The target is a response regulatory domain-containing protein from Pedobacter, possibly just one domain of it: MAKRIFVLEDDQGISEIVEMVLESEGYQVSCFSNVASFNAALSAPPADLYLLDIMLPDGNGLEVRKSLSQNELTSKQPVLVMSAHTNSPEDINWPGPQYFIAKPFDIAELTERIASLIKD

The starting design was a 65-residue minibinder: PSRREFILRLLRRYREKLREFKKGADGEESEEDVEEFLAEFREVLTEALEILWAEKEEEAEEAAQ

The two are predicted to dock like this:
């Protein structure tokens, strides 16, 4: 069965590109342009991975990451955050650098990171 | 058309051709041709993503003024 990825990214062009990349790797992708619609779509079963941008029109992806970790539905699922190259080392202290990917990134880096995180 | 629209149109054409390869509708495409196409597509996707992210940051700065 195809692994499911939720993508939270407010730029429709960027989310379309990310969707193309992940679909080419065999993932089933759902894209959301704001925190409200992303949260409204959370249901059982959870996605296999949550890919979040930090800057969103109605919130912050780091706060969404924290919320996902506190929600029993999603707390065991990996979360990958797309960060700006200027993010401080403090941002990567929790939960660790493997859960952040710096923009701009190589799409091979994105797909390898996601595969690693989804893998047990 | 804007640079963003041009880029997205180009990427959609690549996506359509990839779908044709996966269906095998042409039968003349070799595995080497498909791999070469995928390498080109991934390069264009990477470049496109960099461009759109830079534009998003620029737009956010202008809106904040």
């Amino acid at each position: 069965m195809a692994k499911r990825i939720f993508v939270l990214e407010d730029d429709q062009g960027i989310s379309e590109i990310v969707e193309m990349v992940l679909e080419s790797e065999g993932y089933q992708v759902s894209c959301f342009s704001n925190v409200a619609s992303f949260n409204a779509a959370l249901s059982a079963p959870p996605a296999d991975l949550y890919l979040l941008d930090i800057m969103l029109p109605d919130g912050n992806g780091l706060e969404v990451r924290k919320s996902l970790s506190q929600n029993e539905l999603t707390s065991k699922q990996p979360v990958l955050v797309m960060s700006a190259h200027t993010n401080s080392p403090e941002d990567i202290n929790w939960p660790g650098p493997q859960y952040f990917i710096a923009k701009p990134f190589d799409i091979a880096e994105l797909t390898e990171r996601i595969a690693s995180l989804i893998k047990d | 058309p804007s640079r963003r629209e041009f880029i997205l149109r180009l990427l959609r054409r690549y996506r359509e051709k990839l779908r044709e390869f996966k269906k095998g509708a042409d039968g003349e495409e070799s595995e080497e041709d498909v791999e070469e196409f995928l390498a080109e597509f991934r390069e264009v996707l990477t470049e496109a993503l960099e461009i759109l992210w830079a534009e998003k940051e620029e737009e956010a700065e202008e809106a904040a003024q």

All the structures and outcomes here were predicted by computation, and none rests on a binding measurement.

The site centred on a hydrophobic strip of target helix formed by G13, I14, I17, M20 and V21. Beside it lay the target's K103–D106 loop, which includes P104 and F105, followed by I107. Acidic target residues bordered the strip: E9, D10, D11 and D53 at one end, E16 along the side, and E23 and E25, flanking S24, at the other end.

The binder laid two helices across this surface. L8 and L11 from the first, and F41, L45, L49, L52 and W53 from the second, covered the hydrophobic middle. Around them, the binder's R4, R12, R15, R42 and K56 formed salt bridges with the acidic rim.

## Trial 1: T46Q

T46Q, in the binder's second helix, was a predicted improvement on the starting design. The threonine had only grazed the target's D106 and I107. Glutamine lay against D106 and hydrogen-bonded to the backbone of I107. Its longer side chain probably let a polar group reach backbone that threonine could not, apparently outweighing a new, close approach between the binder's E50 and the similarly charged target D106. The mutation was carried forward.

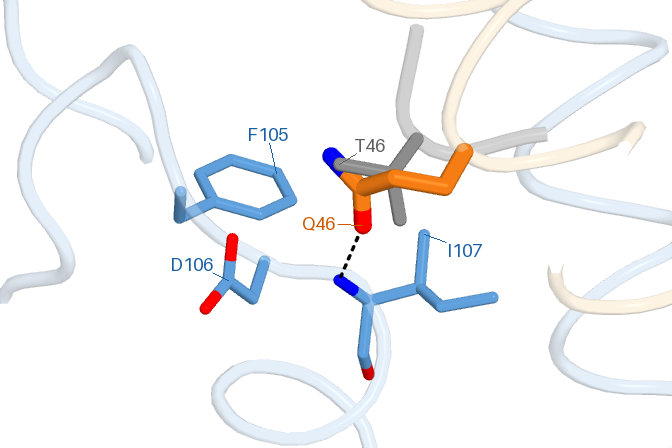
T46Q beside the target's F105, D106 and I107, with the old side chain in gray, the new one in orange and target residues in blue. Only one of the repeated predictions is pictured each time, with dashes for its possible hydrogen bonds; the description keeps to bonds found in a majority of the models.

## Trial 2: A48G

When A48G was introduced into the best design so far, predicted binding held steady. This second-helix alanine only brushed the target's I17, and glycine did the same, so the methyl group seemed to contribute little to the interface. Alanine, generally the better helix former, stayed.

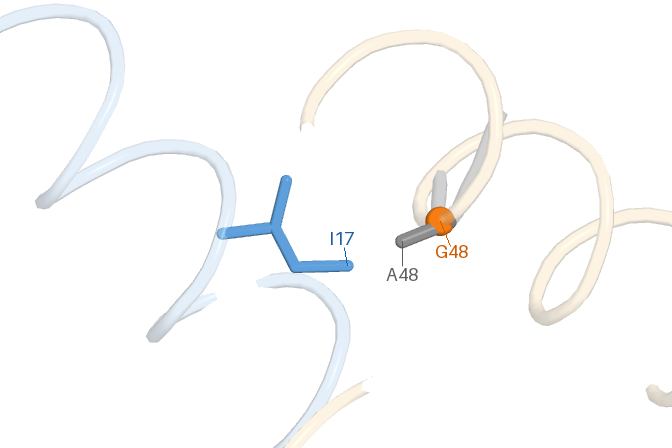
A48G near the target's I17.

## Trial 3: L11M and R42Q

The variant with L11M and R42Q was predicted to perform far worse than the best design so far. In the first helix, methionine met the same target residues as leucine had, I17 and M20, while the neighbouring binder L8 lost touch with I17. In the second helix, glutamine remained against the target's I107 but gave up the arginine's salt bridge to E25 and its hydrogen bond to the backbone of S24.

Losing that charge at an acidic rim could have been costly, as could putting a more flexible side chain in the hydrophobic centre. The trial could not separate the two, and neither mutation was kept.

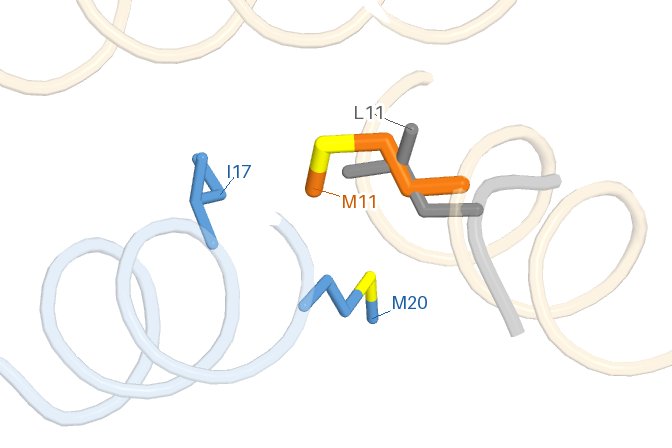
L11M with the target's I17 and M20.

## Trial 4: L11F

L11F on its own brought a large predicted regression from the best design so far. Phenylalanine still lay on the target's I17 and M20, but other first-helix contacts disappeared: binder L8 with target I17, binder R15 with target E19, and binder L18 with target S24. Losses spread along the helix suggest that the rigid ring changed how the whole helix sat, even though its hydrophobic character suited the surface. Leucine stayed.

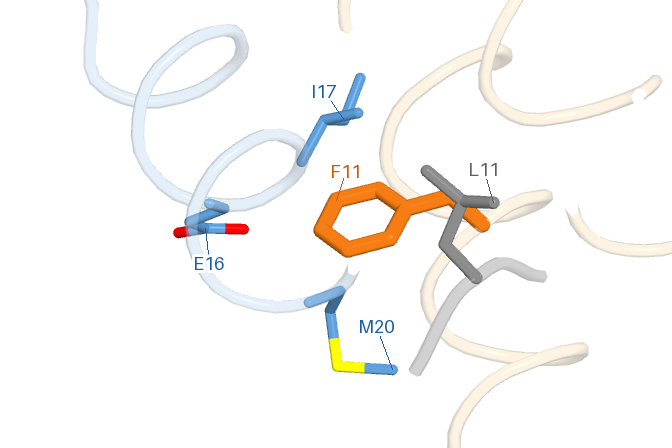
L11F with the target's E16, I17 and M20.

## Trial 5: L49Y

With L49Y introduced into the second helix, predicted binding improved. In the best design so far, leucine had rested only on the target's I17. Tyrosine kept that contact, extended to I14, P104 and F105, and hydrogen-bonded to the backbone of F105.

The ring appeared to span the space between the target's helix and loop, with the hydroxyl well suited to pairing with exposed backbone. That seemed to be worth more than the contacts lost by the binder's L8, Q46 and W53, with target I17, D106 and I14 respectively. Y49 joined Q46 in the design.

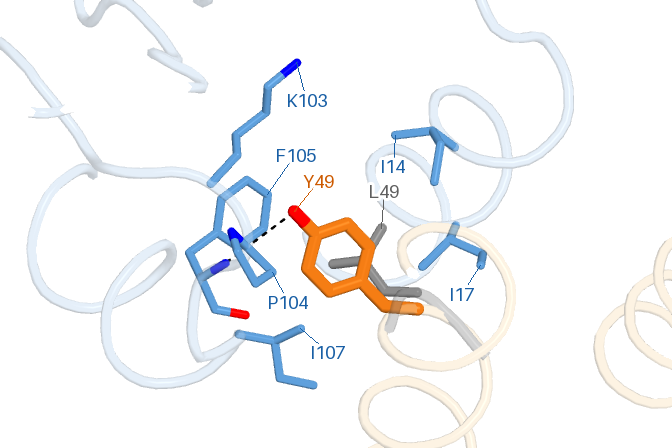
L49Y among the target's I14, I17, K103, P104, F105 and I107.

## Trial 6: E16D and L38H

The variant carrying E16D and L38H outperformed the best design so far in the prediction. Binder position 16, in the first helix, had no lasting contact with the target as either acid. At position 38, in the second helix, leucine had scarcely reached the target's S24, whereas histidine settled against it and hydrogen-bonded to both its side chain and its backbone.

The binder's K22 also gained a hydrogen bond to that backbone, while R42 lost its own and R15 lost its salt bridges to the target's E19 and E23. A polar ring is a natural partner for serine, which makes H38 the likelier source of the gain, but neither mutation was tested alone. Both were carried forward.

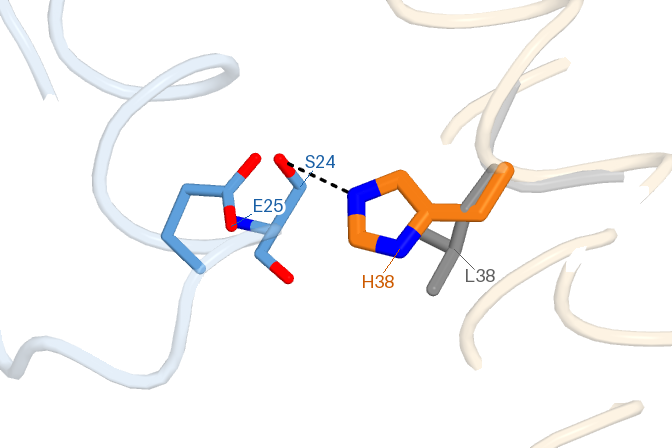
L38H beside the target's S24 and E25.

## Trial 7: A48G

A48G, now on the updated design, gave no real predicted change. Glycine again made only the marginal contact with the target's I17 that alanine had. The binder's L8 and L52 moved onto I17, while L8 left the target's E16 and binder R12 left M20. These small exchanges seemed to cancel, and alanine was retained.

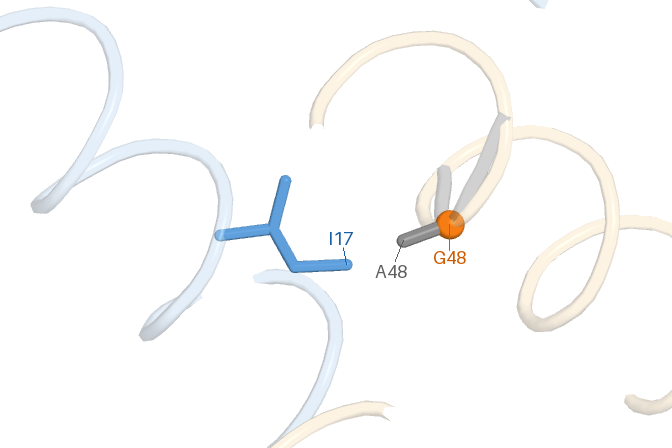
A48G and the target's I17.

## Trial 8: L11F and R15Y

When L11F and R15Y were introduced together into the first helix, predicted binding declined sharply. Leucine had covered the target's I17 and M20, but phenylalanine now only skimmed M20. Arginine had also lain against M20, and tyrosine found no stable partner. The binder's R12 and R19 lost their salt bridges to the target's E16 and E23, and binder L18 came away from S24.

The first helix seemed to have loosened along much of its length. Since L11F had already done badly alone, the result said little about tyrosine at position 15. Both were discarded.

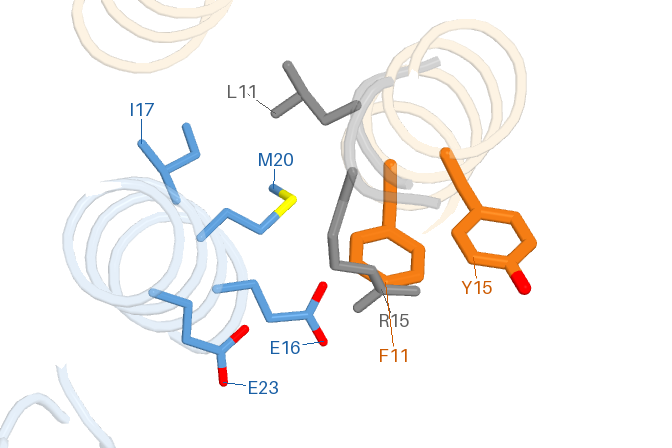
R15Y and L11F with the target's E16, I17, M20 and E23.

## Trial 9: L11W

The L11W variant was predicted to fare far worse than the best design so far. Where leucine had fitted against the target's I17 and M20, tryptophan left the binder without a reliable placement, so there were no new contacts to interpret. Together with the phenylalanine results, this suggested that position 11 had too little room for an aromatic ring. Leucine remained.

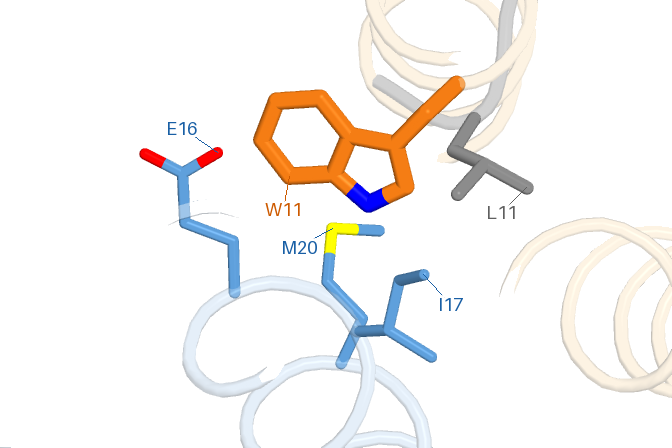
L11W with the target's E16, I17 and M20.

## Trial 10: K56R

K56R, toward the end of the second helix, left the prediction essentially unchanged. Lysine formed a salt bridge with the target's E9 and lay against D11, close to the positively charged target K103. Arginine preserved all of this and added a salt bridge to D10. The acidic cluster seemed about equally content with either positive side chain, and lysine was kept.

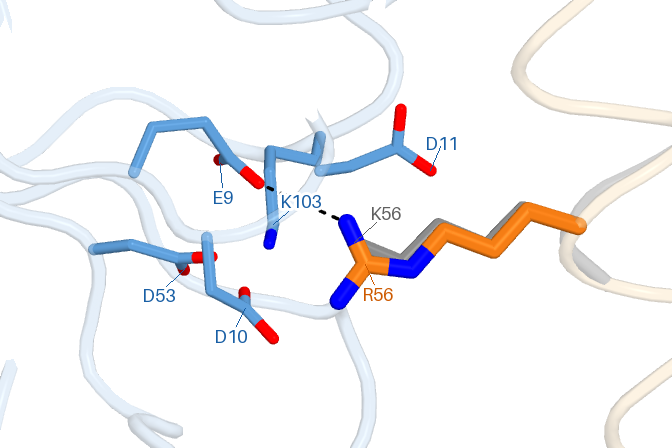
K56R among the target's E9, D10, D11, D53 and K103.

## Trial 11: F21L

With F21L in the first helix, predicted binding stayed level. Neither side chain engaged the target consistently, and the only difference was a new contact between the binder's L52 and the target's I17. The position appeared to lie outside the interface, and the mutation was not adopted.

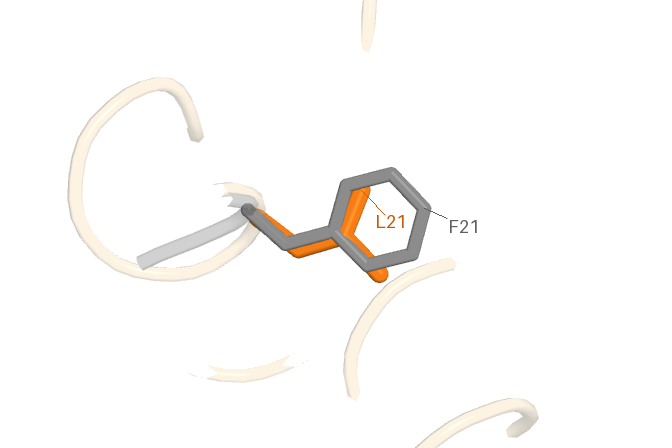
F21L, with no target residue close enough to be drawn.

## Trial 12: K22I

The K22I variant performed worse in the prediction than the best design so far. This first-helix lysine had hydrogen-bonded to the backbone of the target's S24. Isoleucine, shorter and with no side-chain donor, made no persistent contact. The binder's H38 also lost its hydrogen bonds to S24, and L18 no longer rested there. K22 therefore seemed to support a small network around that serine, and it stayed.

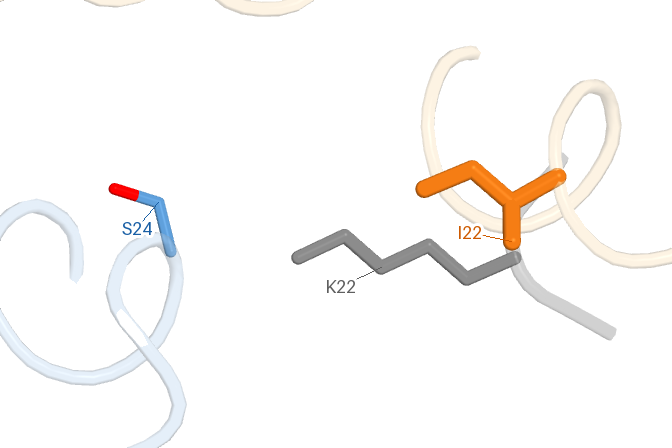
K22I near the target's S24.

## Trial 13: K22R and K56R

K22R with K56R produced no appreciable predicted change. At binder position 22, arginine retained the hydrogen bond to the target's S24 backbone, consistent with a need for a long donor there. At position 56, arginine kept the salt bridge to the target's E9 and added one to D11. Both seemed adequate substitutes, but the pair offered no advantage and was not kept.

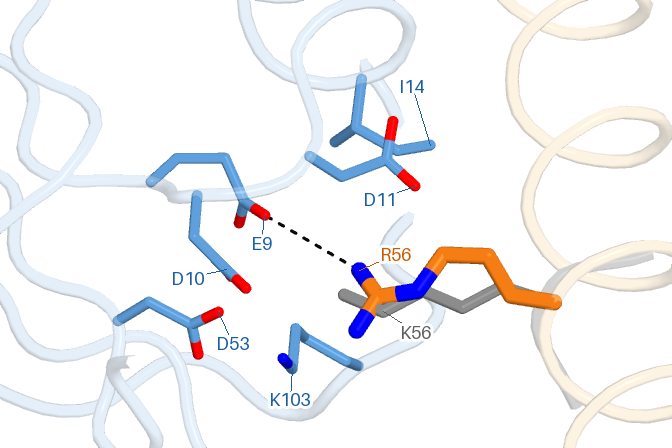
K56R with the target's E9, D10, D11, I14, D53 and K103.

## Trial 14: K56R and E59A

When K56R and E59A were introduced, predicted binding again held steady. R56 formed salt bridges with the target's E9 and D10, where lysine had paired only with E9. Position 59, farther along the binder's second helix, stayed clear of the target as glutamate or alanine. Removing its charge added nothing evident to K56R alone, and neither mutation was retained.

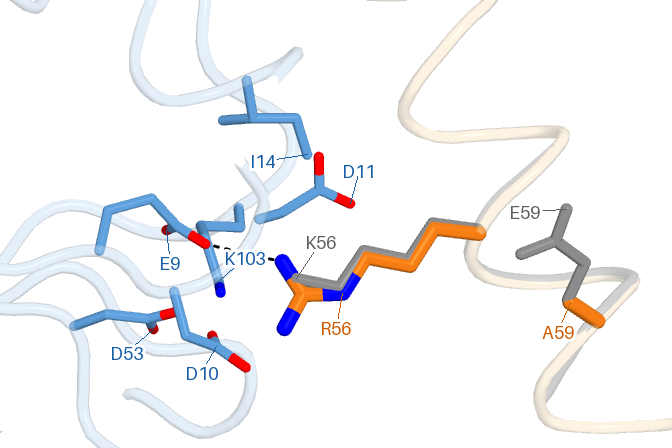
K56R and E59A, shown with the target's E9, D10, D11, I14, D53 and K103.

## Trial 15: Y49M

The Y49M variant was predicted to bind less well than the best design so far. Tyrosine had lain against the target's I17, P104, F105 and I107 and hydrogen-bonded to the F105 backbone. Methionine reached only I17, much as the earlier leucine had. The binder's L52 and W53 picked up contacts with the target's I14, but binder E50 again came close to the target's negatively charged D106.

Hydrophobicity alone seemed insufficient to engage the loop, although the roles of the ring and the hydroxyl were never separated. Tyrosine stayed.

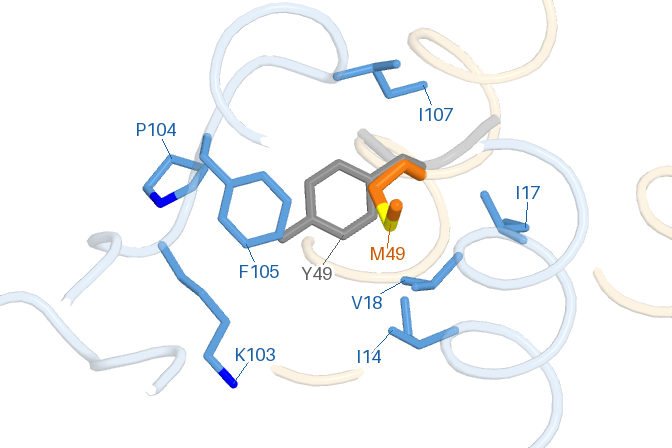
Y49M among the target's I14, I17, V18, K103, P104, F105 and I107.

## Trial 16: K22R and E59R

K22R with E59R gave about the same prediction as the best design so far. Arginine at binder position 22 once more reproduced lysine's hydrogen bond to the target's S24 backbone. Reversing the charge at position 59 created no lasting contact, presumably because the side chain was too far from the target's acids. Neither mutation was carried forward.

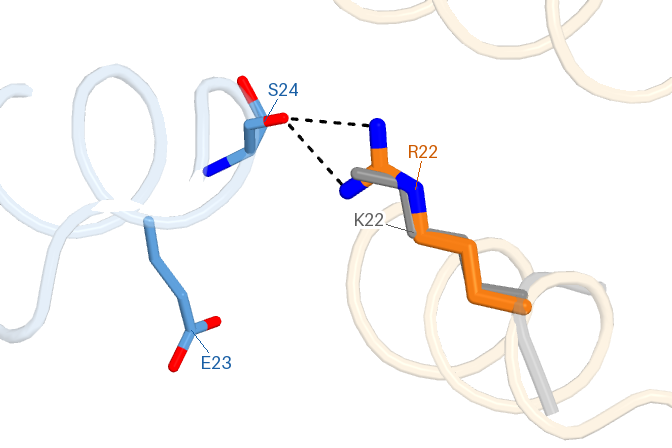
K22R beside the target's E23 and S24.

## Trial 17: A48G and K56R

With A48G and K56R combined, predicted binding was much as before. Glycine, like alanine, only grazed the target's I17. Arginine kept lysine's salt bridge to the target's E9, added one to D11, and no longer sat close to K103. Even relieving that likely repulsion brought no clear gain, and the pair was not adopted.

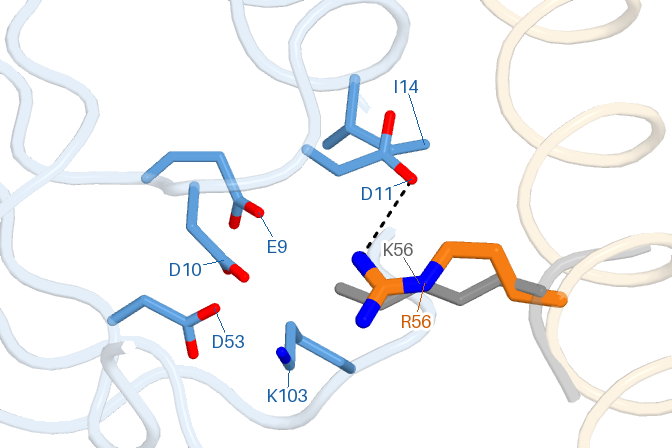
K56R alongside the target's E9, D10, D11, I14, D53 and K103.

## The final design

The best design overall came from trial 6 and carried E16D, L38H, T46Q and L49Y. It was predicted to bind far better than the starting design, with a confidently modelled interface.

Its sequence was: PSRREFILRLLRRYRDKLREFKKGADGEESEEDVEEFHAEFREVLQEAYEILWAEKEEEAEEAAQ

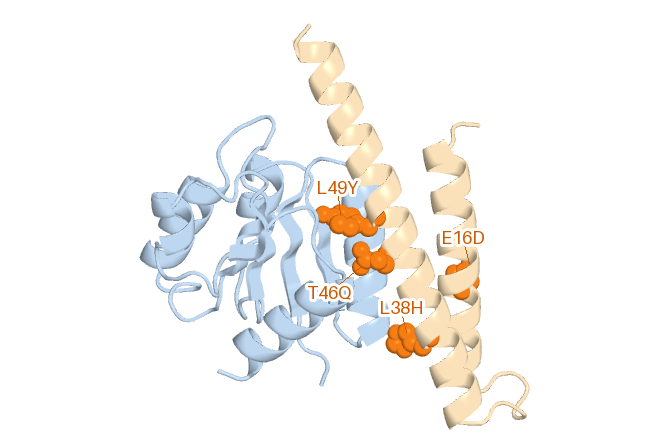
The final complex, with the target in pale blue, the binder in pale orange and the side chains that differ from the start as orange spheres.

## What this target wants

The predictions favored a closely fitted hydrophobic centre, with the binder's L11, F41 and L45 covering the target's I17, M20 and V21, and L8 and L52 over G13. Of the side chains tried at position 11, leucine did best. Aromatic rings were strongly disfavored there, and methionine appeared only in a pair that did badly.

Along the target's P104–I107 stretch, the predictions favored side chains that both lay against the surface and hydrogen-bonded to its backbone: tyrosine at binder position 49, in preference to leucine or methionine, and glutamine at 46, with W53 alongside. Around the target's S24, they favored a long donor at binder position 22, lysine or arginine rather than isoleucine. Histidine at 38 also fitted there, though its benefit was seen only together with E16D.

The acidic rim was met by positive side chains at binder positions 4, 12, 19, 42 and 56. Lysine and arginine served equally at 56, and the one variant that removed the charge at 42 did badly, albeit alongside another mutation. The substitutions tried at 21, 48 and 59 made little predicted difference. Above all, the models argued against crowding position 11 or giving up the hydrogen bonds to target backbone on either side of the hydrophobic strip.